Client: Which surface of the target does this nanobody cover?

Consultant: A patch of helices and loops on a Desulfovibrio B3/B4 tRNA-binding domain-containing protein. All structures and binding changes here are computed, not measured.

Client: The target is: MSVPSFTRPIIRPDADILARVPGLCLGCLVHEVEVEPSRPDCQAYLDDELAPRLVARMEGEPLSQWPNLGPSRASCKACGKDPGRYRISSEALYRRLKQGKGLYAINSVVDANNIASLETGFSLGSYTLANLRGDITFRRGLPGETYEGIGKGGLNLENLPLLADALGPFGSPVSDSTRALVDDQTRICLTVIYGFDGAAPVEEALRTSAAAFARFCRCRPLCDPWCVQG

The starting binder is: EVQLVESGGGVVQPGGSLRLSCAASGFTFSNSNMYWYRQAAGIERELIATIRVRGKTNYVDSVKGRFTISRDNSENTMYLQMNSLRAEDTGLYYCARDDGYDPDYEYWGQGTLVTVSS

The two are predicted to dock like this:
Amino acid sequence: MSVPSFTRPIIRPDADILARVPGLCLGCLVHEVEVEPSRPDCQAYLDDELAPRLVARMEGEPLSQWPNLGPSRASCKACGKDPGRYRISSEALYRRLKQGKGLYAINSVVDANNIASLETGFSLGSYTLANLRGDITFRRGLPGETYEGIGKGGLNLENLPLLADALGPFGSPVSDSTRALVDDQTRICLTVIYGFDGAAPVEEALRTSAAAFARFCRCRPLCDPWCVQG
Amino acid sequence: EVQLVESGGGVVQPGGSLRLSCAASGFTFSNSNMYWYRQAAGIERELIATIRVRGKTNYVDSVKGRFTISRDNSENTMYLQMNSLRAEDTGLYYCARDDGYDPDYEYWGQGTLVTVSS
């Protein structure tokens, strides 16, 4: 049985988020993937090269001064979401490394996503495209909106910059819903880089992220990377 | 469904040794980073040792050289060998693993009590 042809998803910021975050740029990647258990080469790279380098940098330069973290925190705050209480995922990964916990070992695709996040400083989300319905909007969460984390009650999405499809919110720079998570059934993966300070740093992050996926995943790009702006 | 059961705690004199065990079930143990925490009365839990999927370890300064974390993937069991115990090592010892999908959430056992006193 043949698989239907791929159609690149349409992602549109709404007017509200564009007014609050004039530098918005979402970096987008789409890969066909064969999801594997966490790969030893990816874990070795993290343990032996990436984590030691980042820990050393954090000793010399506070995270608040890192160029791709500050704008993300400022933009969540401008949307009405306290970045101190709702920590963006890239910052959470760095703090985890500083504590000596290392990085999660989830699966090959999620691990590569997290390597790319650590390399670039941006929060990235990877999503199972088949679980999304219709066009995607980037907007602030509405009062009362939630989605489920594994083993927990829902995340309060009010004012959080987030991605939503016809079924509702599914991803954000803070945490992703379980609805669109990448698992061993995923065949086409959408990855979004959440950028808040212009296109140039996101264009660089797209190259870095594509390299991480190519190095650590069984995958192939299905289209050229692109940016979504106003 | 995730279960972590600590054992091996007890009363020991200063300078003594204990070996803690953490029996794990309900997840793929060999693909999980594992942690030991301790909690003295009235204080927040403190991460003290980490063992990664690949076996790489990390320790806080206060236990480095005295404690050794290890794992046996065939038995789904993590261990903490505690040597040269001191009074300040007294507390509840918890094993933990990552949630995998929420960076701030970990699964925890019920804890095993270690008391270091003469």

Numbering is sequential along each chain, not by antibody convention. Each round mutates the parent, the best design so far. Which way, if any, does T50D move binding?

Consultant: Downward, in the prediction, so Thr50 stays in the binder's CDR2. Neither design has a reliable pose, so contacts cannot say why.

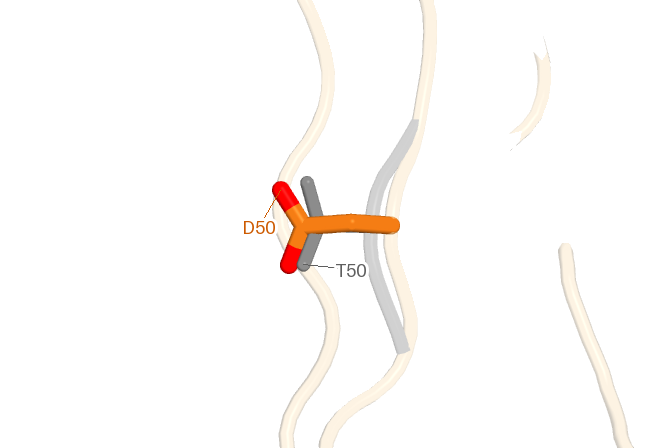
T50D, with the old binder laid onto the new pose, the old side chain gray and the new orange; target residues, blue elsewhere, are too distant to draw. Each close-up shows one of several predicted models, with close polar atoms joined by dashes; the text follows the consensus of the predictions, so the two can differ.

Client: Does binding rise after Y35Q?

Consultant: No, it is predicted to fall, and Tyr35 stays. CDR1 loses an aromatic ring, but the binder's placement remains too uncertain for an explanation.

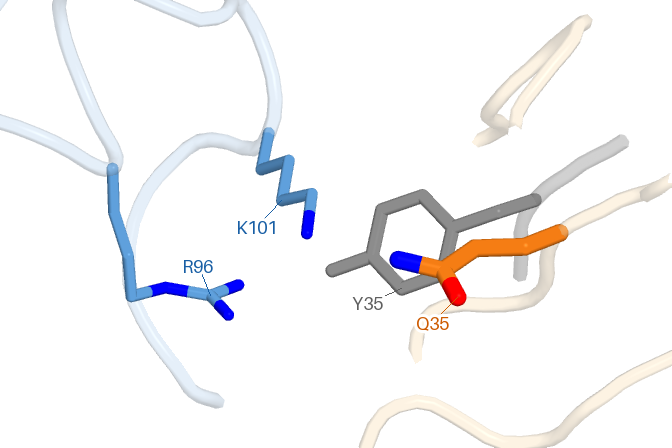
Y35Q with target Arg96 and Lys101.

Client: Does R52L bind more tightly or more loosely than the parent?

Consultant: More tightly, as modelled, and it becomes the parent. A credible pose emerges, with CDR2's Leu52 grazing target Asp47, Gly100, Lys101 and Gly102. Removing a positive charge near that lysine plausibly helps.

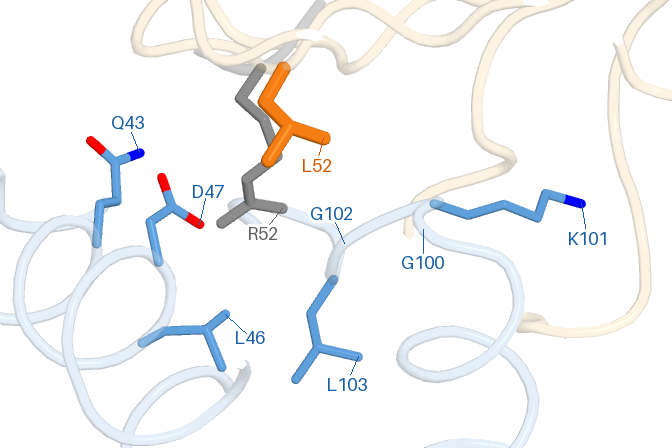
R52L with target Asp47, Gly100, Lys101 and Gly102.

Client: Does T50E with G100M give better affinity?

Consultant: No, far poorer predicted affinity, so both are dropped. In the parent, Thr50 brushes target Gly100 and Lys101, while the binder's own Gly100, in CDR3, brushes target Tyr104 and Ile106. The variant cannot be placed reliably, and neither mutation can be blamed alone.

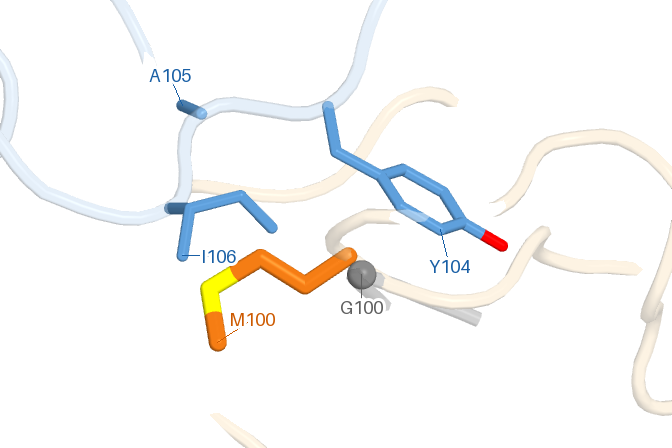
G100M, laid onto the parent's pose, with target Tyr104, Ala105 and Ile106.

Client: Should D99I with G100R bind worse than the parent?

Consultant: No, it is expected to bind better, and both carry forward. Binder Asp99 skims target Tyr104, Ile150 and Gly151; Ile99 skims only the tyrosine. Binder Arg100 rests against target Ile106, which glycine hardly reaches, and binder Thr50 settles against target Lys101. Closer packing may explain the pair's gain.

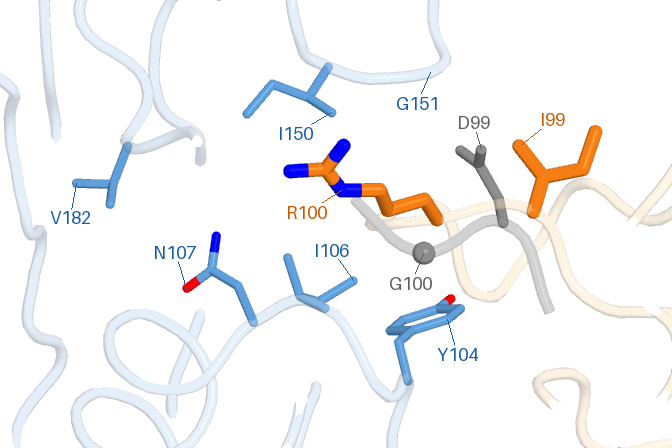
D99I and G100R with target Tyr104, Ile106 and Ile150.

Client: Does D98P improve or worsen binding?

Consultant: It improves predicted binding and is kept. CDR3's Asp98 forms a salt bridge with target Arg96 and lies against target Tyr104; Pro98 retains only the tyrosine contact. However, binder Arg97 gains a hydrogen bond to that tyrosine, and binder Leu52 closes onto target Lys101 and Gly102. Proline may stiffen CDR3 in a shape worth more than the salt bridge.

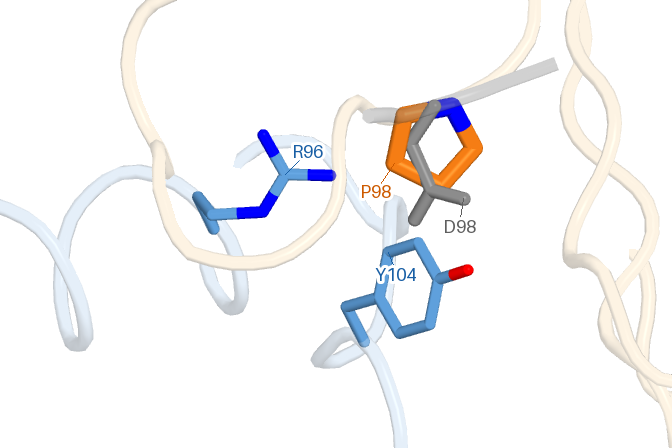
D98P with target Arg96 and Tyr104.

Client: In what direction does N33Q move binding?

Consultant: Sharply downward, by prediction, so the parent stands. CDR1's Asn33 hydrogen-bonds to the backbone of target Lys101 and Leu103. Gln33 keeps only the Leu103 bond, and binder Arg97 loses its bond to target Tyr104. The same amide, one carbon farther out, apparently fits poorly.

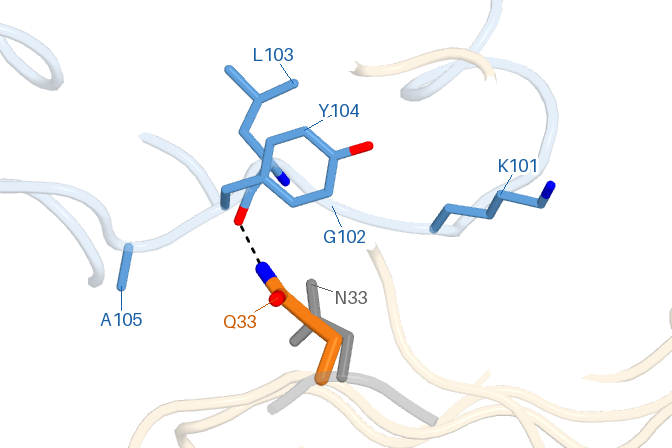
N33Q with target Lys101, Leu103 and Tyr104.

Client: Does binding rise after N33P with R100P?

Consultant: Yes, computed binding rises, and both join the parent. Binder Pro33 trades asparagine's hydrogen bonds for packing against target Leu103, while binder Pro100, like the arginine, contacts target Tyr104 and Ile106. Binder Asn31 now meets target Tyr104 and hydrogen-bonds to target Ala105's backbone, although binder Leu47, Asn58 and Arg97 lose contacts. Compact, rigid residues may seat the loops better, but the credit cannot be divided.

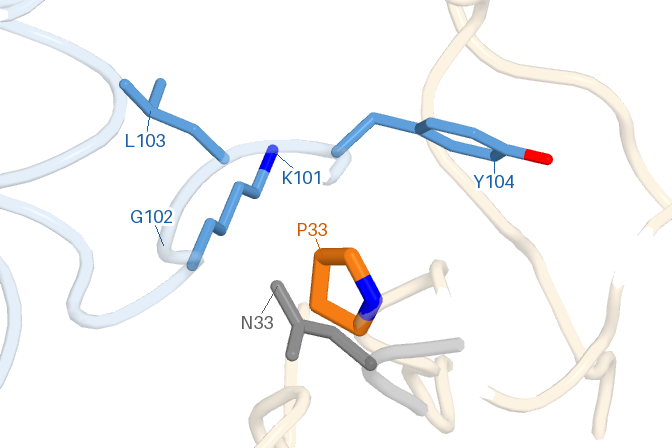
N33P with target Lys101, Leu103 and Tyr104.

Client: Is binding tighter or looser with T50N and P98W?

Consultant: Much looser, as predicted structures go, so neither is kept. Binder Asn50 preserves threonine's hydrogen bond to target Gly100's backbone but loses its packing against that glycine and Lys101. Binder Trp98 reaches beyond target Tyr104 to Arg96 and Leu103, and binder Tyr105 meets target Lys152. The added contacts may not repay losing threonine's fit or proline's rigidity.

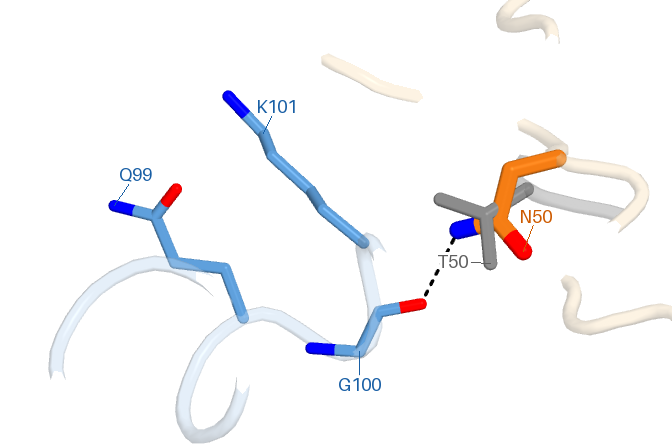
T50N with target Gln99, Gly100 and Lys101.

Client: Do Y101T and P103F give better affinity than the parent has?

Consultant: No, about equal predicted affinity, so the parent remains. Binder Tyr101 nestles among target Ile106, Val110, Ile150 and Leu181 and hydrogen-bonds to Val182's backbone; Thr101 keeps only Ile150. Binder Phe103 retains proline's contacts with target Ala92, Leu93 and Arg96 and adds Ser89. Binder Pro33 and Val53 also gain packing, so gains may offset losses.

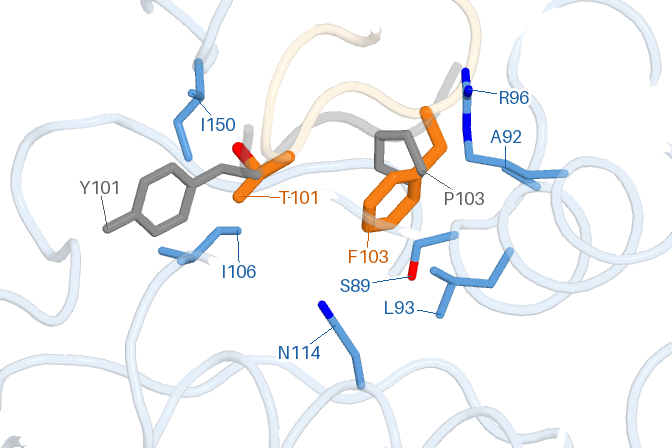
Y101T and P103F with target Ser89, Ala92, Leu93, Ile106 and Ile150.

Client: Should L52Y with D102N bind worse?

Consultant: Yes, it is expected to, and both are discarded. Binder Tyr52 keeps leucine's contacts, adding packing and a hydrogen bond at target Gly100. Binder Asn102 bonds to target Ile150's backbone, where aspartate only grazes the surface. These contacts do not explain the decline.

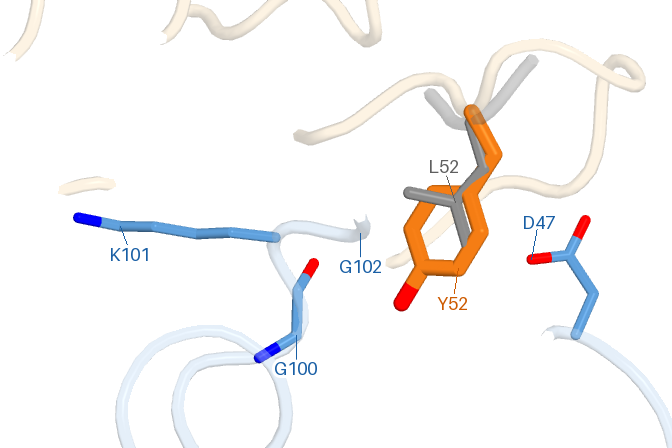
L52Y with target Gly100, Lys101 and Gly102.

Client: Does P33W improve or worsen binding?

Consultant: It greatly worsens predicted binding, so Pro33 stays. Proline sits against target Leu103, whereas tryptophan leaves no dependable pose. As with glutamine, the larger side chain probably lacks room.

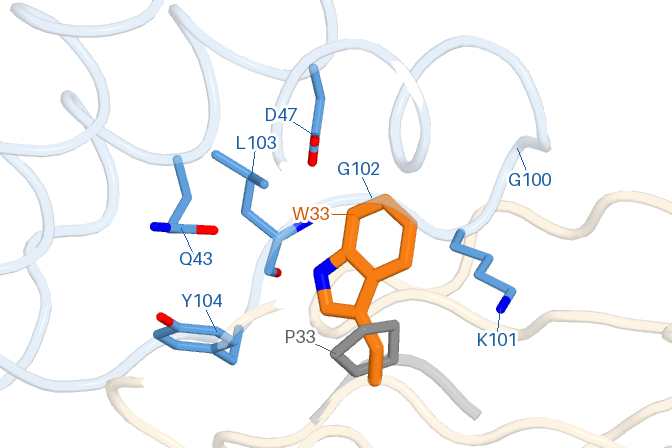
P33W with target Lys101, Gly102 and Leu103.

Client: Which way does R54N move binding?

Consultant: Downward, as computed, so Arg54 stays. This CDR2 arginine lies along target Gln43 and Ala44 and forms salt bridges with Asp47 and Asp48. Short, neutral asparagine scarcely reaches those acids, and binder Thr50 and Leu52 lose some packing. Both length and charge probably matter.

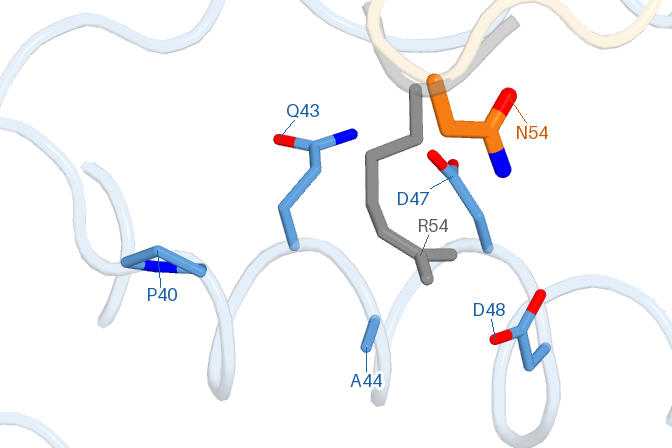
R54N with target Gln43, Ala44, Asp47 and Asp48.

Client: Does binding rise after I99D with D104F?

Consultant: No, predicted binding stays about flat, and this round leaves the parent unchanged. Binder Asp99 only brushes target Ile150, where isoleucine packs. Binder Phe104 gives up aspartate's salt bridge to target Arg87 but lies against it and Ala92. Binder Pro98 and Tyr101 lose contacts while Pro33 and Val53 gain some, perhaps balancing out.

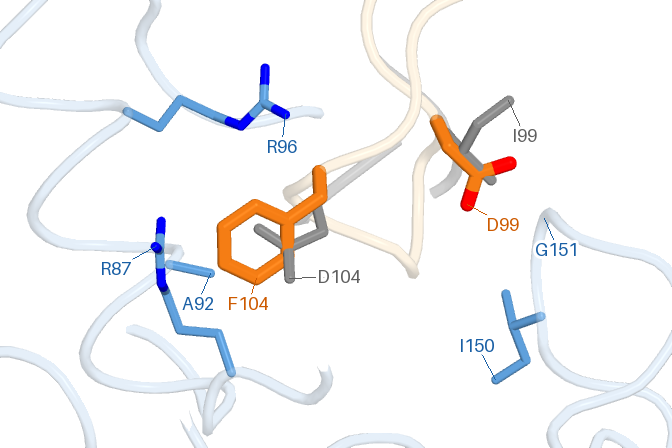
I99D and D104F with target Arg87, Ala92 and Ile150.

Client: Which design ranks best overall?

Consultant: The one carrying N33P, R52L, D98P, D99I and G100P, predicted to bind far better than the start: EVQLVESGGGVVQPGGSLRLSCAASGFTFSNSPMYWYRQAAGIERELIATILVRGKTNYVDSVKGRFTISRDNSENTMYLQMNSLRAEDTGLYYCARPIPYDPDYEYWGQGTLVTVSS

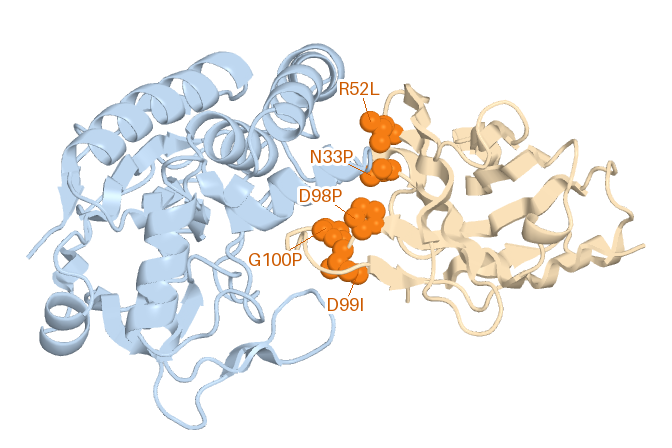
The final complex, target pale blue and binder pale orange, with side chains that differ from the start as orange spheres.

Client: What does this target want from a binder?

Consultant: The predictions favor a close fit around the target loop from Gly100 to Ile106. On the binder, that means Asn31 and Thr50 bonding to the loop's backbone, leucine at 52, and compact prolines at 33, 98 and 100, though only Pro98's benefit is isolated.

Around that core, they favor complementary polar groups: binder Arg54 against target Asp47 and Asp48, and binder Tyr35 and Glu106 against target Arg96 and Lys101. Binder Tyr101 covers a hydrophobic patch, yet it and positions 99, 103 and 104 tolerate the paired mutations tried.

They disfavor glutamine or tryptophan at binder position 33, glutamine at 35, arginine at 52 and asparagine at 54. Replacing Thr50 also looks risky, though only aspartate is tested alone. Extra contacts by themselves do not ensure better predicted binding.